The target is FAD synthase from Methanomicrobiales.

Target sequence: MIRVVATGTFDILHPGHLWYLEESAKLGDELYVIVARDANIRHKPRPVIPEEQRLVMVAALKPVTHAVLGDLEDMFRPIREIKPDIITLGCNQHFDPETLQKALEKQNIRAQVVRISEHSSSPFTSSRDIVRKIAELTHQRSQTRETKEQRECGAV

Starting minibinder: SEEEDEEEEEAVAQLLFRLLMYYGDDDYDEDEEELERLLRRAEREFERLQRRLARRRARRRRRA

Structure prediction before any mutation:
């Protein structure tokens, strides 16, 4: 039995998330997903979707066998409990996964680190693209309302 | 001390895991360059602490 662990925030779900999880699931027999806790997201804005709801959404995805929340204090504890053979990294960072493998070895975790490549034809590959589009649409809506108000005020 | 270095190494390992594992799905990153710099700094610090601990352990073995 080959166990695969995938991880992430999984805030606003998009097809890039599904691709990452589907490709991760192909590497083994069971896919466990560790969903980050809100409190452990410190170096970027807090997720829009609270952790319990993110967990429920991820658990419902077809490639996912089990979904669990991360540990508040020891990020490696869920890994030790799951005892995966493979840990997958997403596609959004351009650095060598060897650093993570060294950290895992120091924790006596003997899992292979595998990076999942991004599918280039996906319509959305990040929550950032979605947020950017929403902001763009909101700005256009505000400009349209302002122009309409100016036209109505200026009409004599 | 070796205990202090081990605690610091653990703290940096926890940070490194968070940066590598939880931010990999590209969620709400407003400044990818700043996050990348933080990650590289954490990687360097982890390696520095590993080397320091290895030297301390080697010296202890020679004294035994």

All structures here are computed, and the effect of each change is inferred from those predictions rather than measured.

Round 1 makes Leu20Ile, Tyr22Phe and Tyr23Val in the binder's first helix. Leu20 rests on the target's Phe95 and Leu100, Tyr22 on its Thr7, Ile34, Ala36 and Met75, and Tyr23 along its Ile41–Lys44 loop. What these changes do to predicted binding is weaken it. The variant cannot be placed reliably, so the cause is unclear, and the starting design remains the parent sequence.

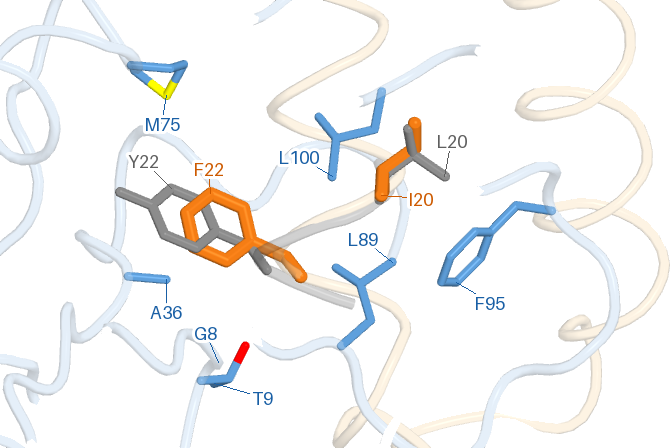
Tyr22Phe and Leu20Ile with target Thr9, Met75, Phe95 and Leu100; old side chains are gray, new ones orange and target residues blue. Only one of the repeated predictions is pictured each time, with dashes for its possible hydrogen bonds; the text follows the consensus of the predictions, so the two can differ.

Round 2 tries Phe17Gln and Arg57Ile. Phe17 lies against target Met75, Phe76 and Ile79, while Arg57 sits near the like-charged target Lys106. Upon these changes, the complex is predicted to form far less readily. No dependable structure emerges, though polar glutamine plausibly suits that greasy patch poorly.

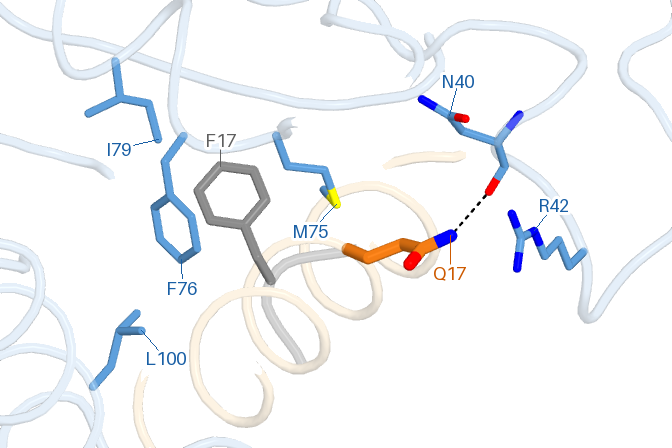
Phe17Gln with target Met75, Phe76 and Ile79.

Round 3 combines Leu15Arg in the first helix with Leu35Phe in the second. Leu15 grazes target His43, and Leu35 leans on it. Carrying both, the modelled complex appears more stable, and this variant becomes the parent sequence. Arg15 finds no lasting partner and Phe35 only brushes target Asn92, so their contacts do not explain the gain.

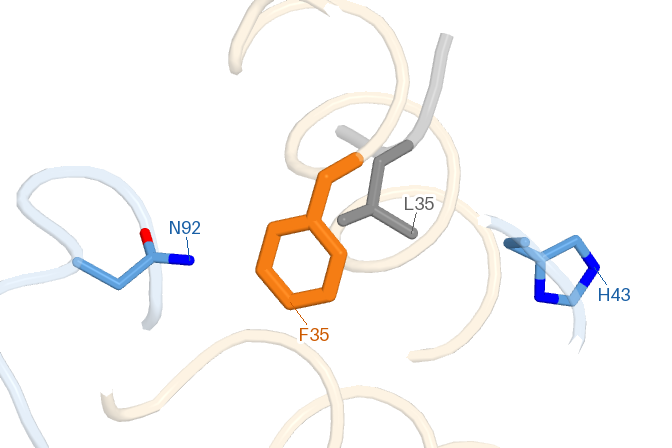
Leu35Phe with target His43 and Asn92.

Round 4 introduces Arg18Lys and Tyr22Arg. Arg18 touches target Met75 near Arg42, and Tyr22 now lies along target Asn40–Arg42. If the pair is engineered in, the target is expected to find the binder a looser partner. The variant's placement is too uncertain to show why.

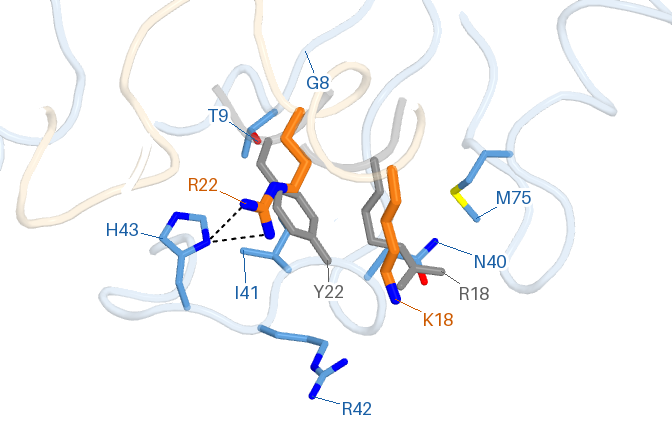
Tyr22Arg and Arg18Lys with target Asn40, Arg42 and Met75.

Round 5 tests Gly24Asp, in the loop between the helices, and Glu43Leu, in the second helix. Gly24 skims target Gly90; Glu43 meets target Phe95 and Thr99 and hydrogen bonds to the Asp96 backbone. The pair is a predicted loss for binding. Asp24 gains a salt bridge to target Lys44, but neighboring Asp25 loses its hold on target Gly8 and Thr9, and Leu43 cannot make glutamate's hydrogen bond. Either could outweigh the new bridge.

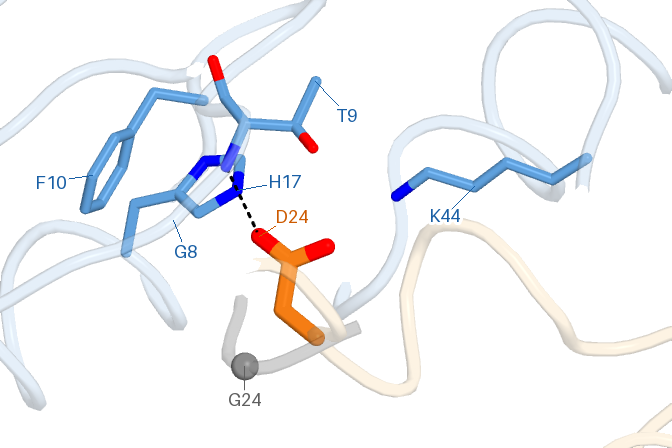
Gly24Asp with target Gly8, Thr9 and Lys44.

Round 6 makes Met21Ile and Tyr22Glu. Met21 sits against target Thr7, Ile34 and Ala36, and Tyr22 runs beside target Asn40–Arg42, its backbone bonded to Thr9 and Lys44. What these changes do to computed binding is strengthen it greatly, and both enter the parent sequence. Ile21 keeps methionine's partners, adds target Met75 and forms a backbone hydrogen bond with target Gly8. Glu22 hydrogen bonds to target His43 and the backbone of Arg42–Lys44. A snugger hydrophobic fit and an acid beside a basic loop could each help.

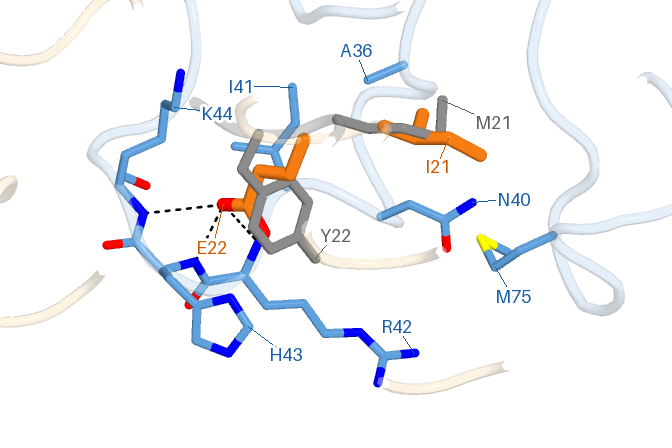
Tyr22Glu and Met21Ile with target Ala36, Arg42, His43, Lys44 and Met75.

Round 7 brings Asp29Gly and Glu30Asp to the loop and Gln50Asn to the second helix. Asp29 forms a salt bridge with target Arg128, Glu30 grazes target Arg132, and Gln50 hydrogen bonds to target Lys106. Upon these changes, the complex is predicted to form more readily, so all three join the parent sequence. The new residues make only glancing contact. The gain may be indirect: binder Glu9 now forms a salt bridge with target Lys106, and Glu10 bonds to target Gln107 and no longer crowds the like-charged Asp74.

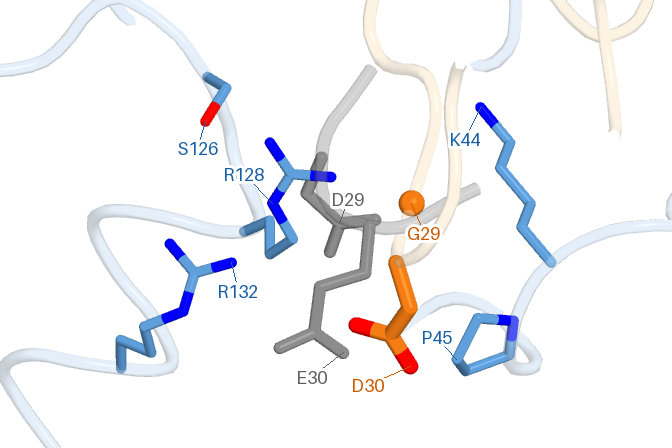
Asp29Gly and Glu30Asp with target Arg128 and Arg132.

Round 8 tries Arg18Tyr, Tyr28Glu and Glu43Asp. Arg18 touches target Arg42 and Met75, loop residue Tyr28 engages target Asn92–His94, and Glu43 reaches target Asp96 and Thr99. Carrying these, the modelled complex appears far less stable than with the parent sequence. Tyr18 adds hydrogen bonds to target Asn40 and Arg42, but Glu28 leaves tyrosine's site and the shorter Asp43 hardly reaches its partners. Those losses probably dominate.

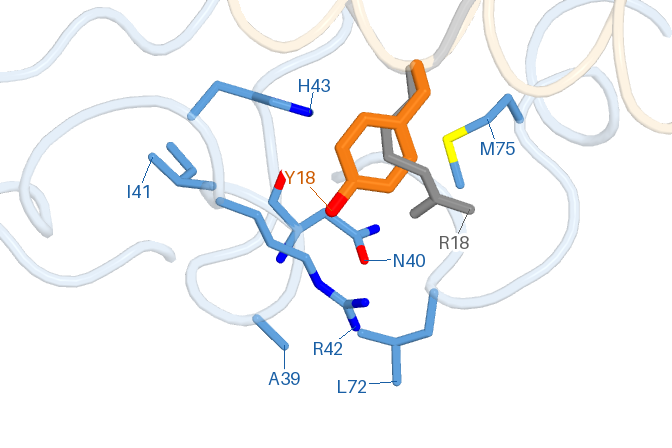
Arg18Tyr with target Asn40, Arg42, His43 and Met75.

Round 9 combines Glu22Lys, Phe35Tyr and Leu38Val. Glu22 bonds to target Arg42 and His43, Phe35 now rests on target His94 and Phe95, and Leu38 touches target His43. With these engineered in, the target is expected to find the binder an essentially unchanged partner, so the parent sequence stays. Lys22 retains backbone bonding to target Thr9, Tyr35 bonds to target Gln93, and Val38 loses contact. Tolerance of a reversed charge suggests that the acid at 22 is dispensable.

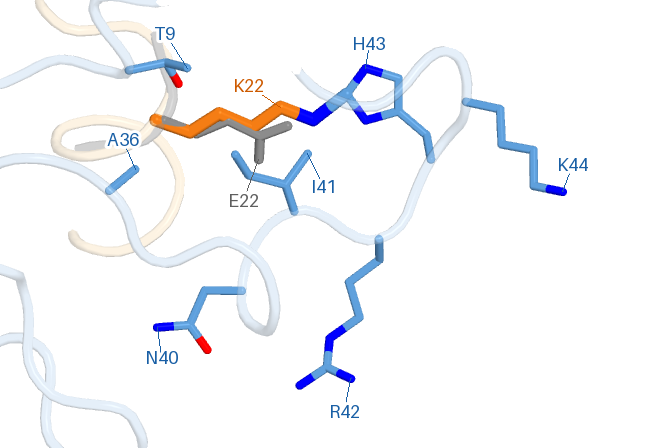
Glu22Lys with target Thr9, Ile41 and His43.

Round 10 introduces Glu22Ile, Tyr28Phe and Leu39Met. Glu22 holds the target's His43 loop, Tyr28 bonds to target Asn92 and Gln93, and Leu39 lies on target His94 and Phe95. The set is a predicted non-event for binding and is not kept. Ile22 still bonds to target Thr9 through its backbone, Phe28 stays against Asn92 and Gln93, and Met39 keeps leucine's partners. The ring at 28 may matter more than its hydroxyl.

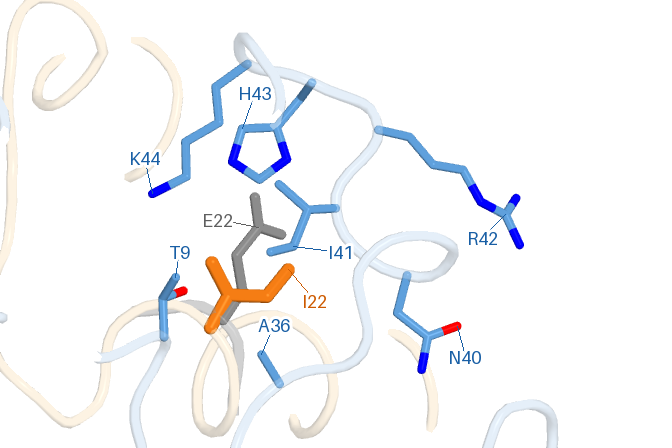
Glu22Ile with target Thr9, Ile41 and His43.

Round 11 pairs Glu10Gln with Leu39Met. Glu10, in the first helix, hydrogen bonds to target Gln107, and Leu39 contacts target His94 and Phe95. What the pair does to predicted binding is weaken it sharply. Both new residues keep those contacts, leaving the drop largely unexplained, although binder Tyr28 and Glu32 loosen their grip on target Gln93 and His94. Met39 was tolerated in round 10, which casts suspicion on Gln10 without isolating it.

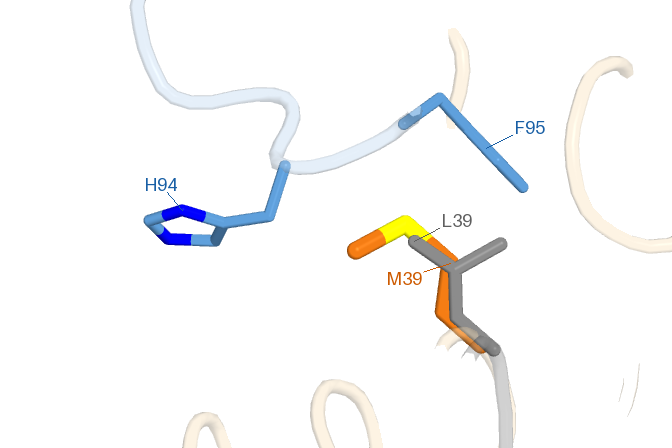
Leu39Met with target His94 and Phe95.

Round 12 tests Arg18Ile, Gly24Asn and Gly29Gln. Arg18 meets target Arg42 and Met75, Gly24 sits lightly among target Thr7, Tyr20 and Gly90, and Gly29 skims target Arg128. Upon these changes, the complex is predicted to form much less readily. Ile18 and Gln29 keep similar partners, while Asn24 adds hydrogen bonds to target Thr7, Tyr20, Thr88 and Gly90. Binder Leu20 and Ile21 lose contacts, however, so a side chain at 24 may displace its neighbors.

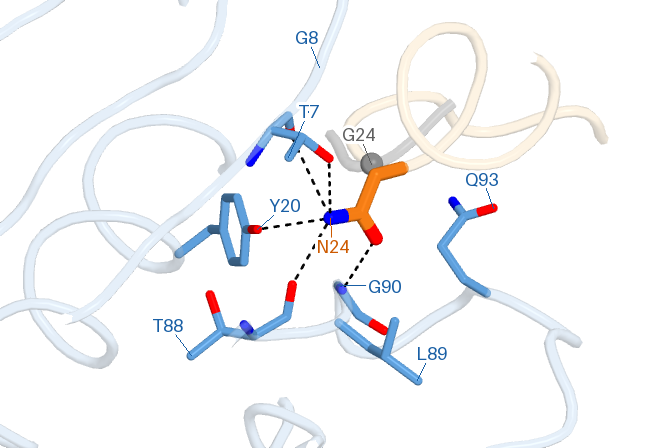
Gly24Asn with target Thr7, Tyr20, Thr88 and Gly90.

Round 13 makes Tyr28His and Glu43Val. Tyr28 engages target Asn92–His94, and Glu43 bonds to the target's Asp96 backbone beside Thr99. Carrying both, the modelled complex appears far less stable than with the parent sequence. His28 makes only faint contact, Val43 keeps just Thr99, and binder Asp26 lets go of target Gln93. As in round 8, weaker anchoring along this target loop is the likely cost.

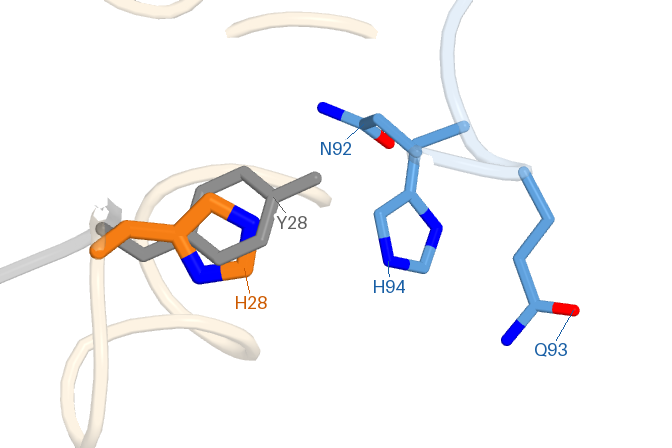
Tyr28His with target Asn92, Gln93 and His94.

Round 14 tries Phe17Tyr and Leu20Phe. Phe17 nestles among target Met75, Phe76, Ile79, Leu100 and Leu104; Leu20 rests on target Phe95 and Leu100. If these are engineered in, the target is expected to find the binder a much looser partner. Tyr17 keeps the same neighbors, and Phe20 adds target Ile87 and Leu89. The contacts show no clear fault, but a hydroxyl in a hydrophobic pocket or extra bulk at 20 could be costly.

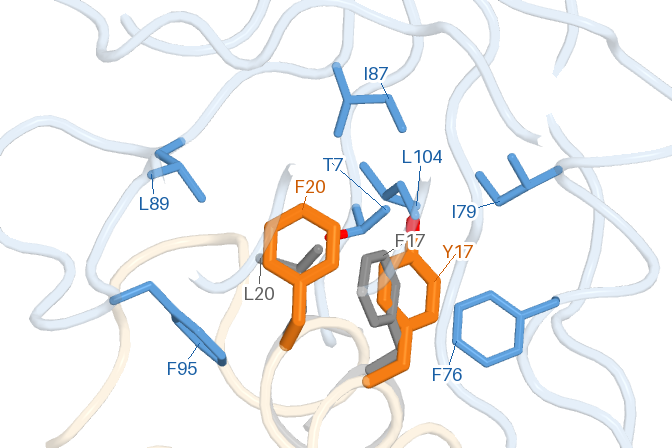
Phe17Tyr and Leu20Phe with target Phe76, Ile79, Leu89 and Phe95.

Round 15 combines Leu20Ile and Gly29Ala. Leu20 contacts target Phe95 and Leu100, and Gly29 grazes target Arg128. Together they are a large predicted loss for binding. Ile20 keeps its partners and Ala29 gains target Lys44, yet binder Asp26 and Tyr28 lose hydrogen bonds to target Gln93. Either change might shift the binder's loop.

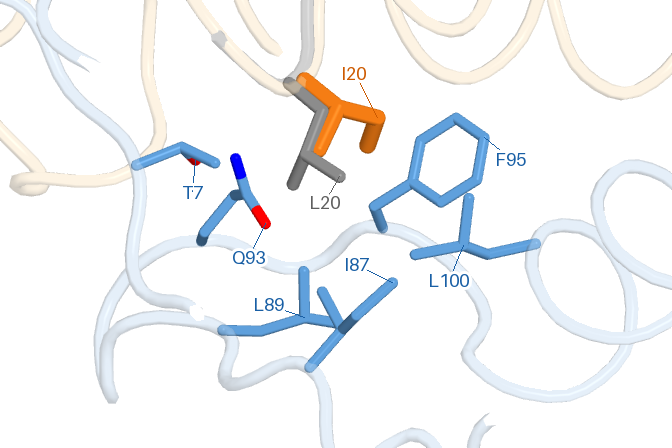
Leu20Ile with target Thr7, Gln93, Phe95 and Leu100.

Round 16 introduces Glu22His and Asp25Trp. Glu22 bonds to the target's His43 loop, and Asp25, in the binder's loop, hydrogen bonds to target His17 and the Phe10 backbone. What they do to computed binding is weaken it greatly. His22 keeps its backbone bonds, but Trp25 moves toward target Gly16 and Tyr20 and gives up aspartate's bonds. Since position 22 has accepted varied side chains, Trp25 is the likelier cause.

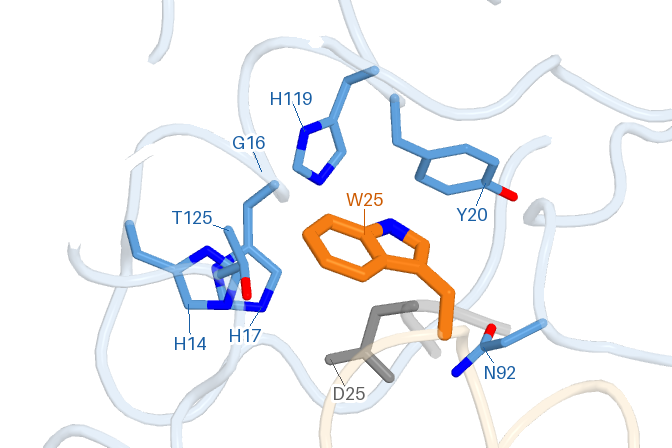
Asp25Trp with target Gly16, His17, Tyr20 and Asn92.

Round 17 tests Ile21Trp and Asp25Thr. Ile21 fits against target Thr7, Ile34, Ala36 and Met75, and Asp25 bonds to target Phe10 and His17. Upon these changes, the complex is predicted to form far less readily. Trp21 loses Ile34, Ala36 and the backbone bond to target Gly8, while Thr25 touches only target Tyr20. Tryptophan is probably too large, and threonine a poor substitute for a carboxylate.

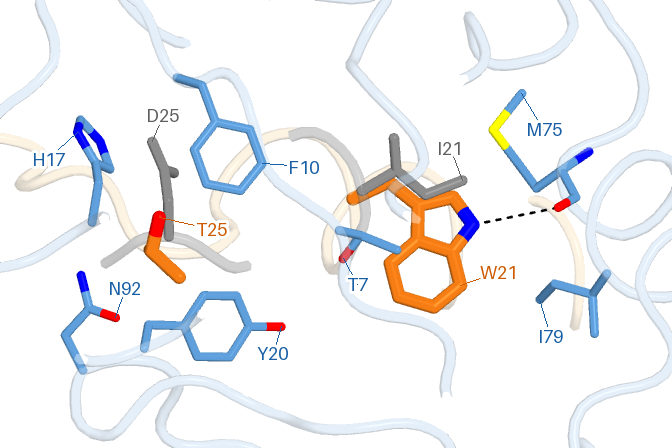
Asp25Thr and Ile21Trp with target Phe10, His17, Tyr20 and Met75.

Round 18 makes Leu20Val and Tyr23Phe. Leu20 lies on target Phe95 and Leu100, and Tyr23 lies on target His43 and Lys44, bonding to the His43 backbone. Carrying both, the modelled complex appears much less stable than with the parent sequence. The nonpolar contacts persist, but Phe23 lacks the hydroxyl for that bond, and valine may underfill leucine's space.

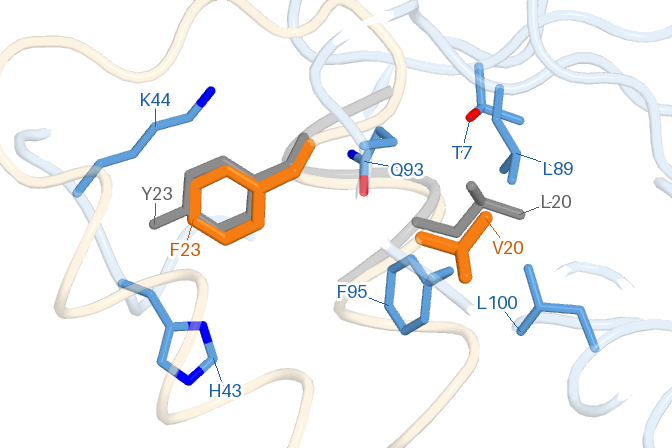
Leu20Val and Tyr23Phe with target His43, Lys44, Phe95 and Leu100.

Round 19 pairs Leu20Ile with Leu38Ile. Leu20 touches target Phe95 and Leu100, and Leu38 touches target His43. With both engineered in, the target is expected to find the binder a far looser partner. The isoleucines keep these contacts, but binder Asp26 again loses target Gln93. Every variant replacing Leu20 has fared worse, suggesting that leucine's shape matters, though it was never changed alone.

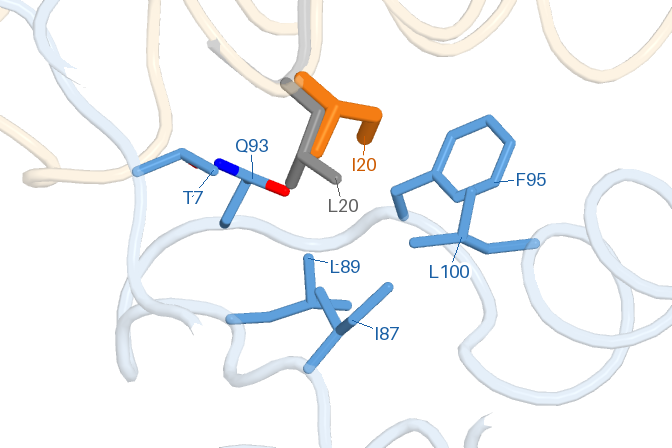
Leu20Ile with target Leu89, Gln93, Phe95 and Leu100.

The best design is the parent sequence from round 7, carrying Leu15Arg, Met21Ile, Tyr22Glu, Asp29Gly, Glu30Asp, Leu35Phe and Gln50Asn. Its interface is confidently modelled, and it is predicted to bind far better than the starting design.

Final sequence: SEEEDEEEEEAVAQRLFRLLIEYGDDDYGDDEEEFERLLRRAEREFERLNRRLARRRARRRRRA

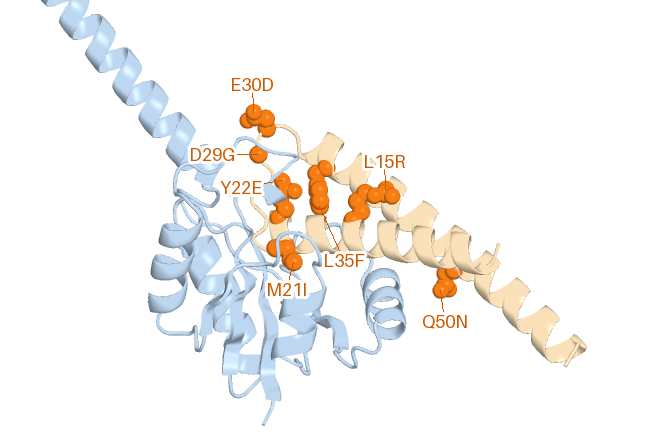
The final complex, with the target pale blue, the binder pale orange and side chains that differ from the start as orange spheres.

The predictions favor closely fitted hydrophobic side chains on the first helix: Phe17 against the target's Met75, Phe76 and Ile79, Leu20 against its Phe95 and Leu100, and Ile21 against its Thr7, Ile34 and Ala36. Around these they favor a tyrosine at 23 bonding to target His43, glycine at 24, aspartate at 25 for target Phe10 and His17, and a six-membered aromatic ring at 28 beside target Asn92 and Gln93. Glutamates at 10 and 43 suit target Gln107 and the Asp96 backbone. Position 22 is more permissive, with its backbone bond to target Thr9 as the common thread.

Because changes came in groups, each preference is an inference. The predictions argue against polar groups at 17, beta-branching or extra bulk at 20, tryptophan at 21 or 25, and new contacts gained at the expense of the binder loop's existing hydrogen bonds.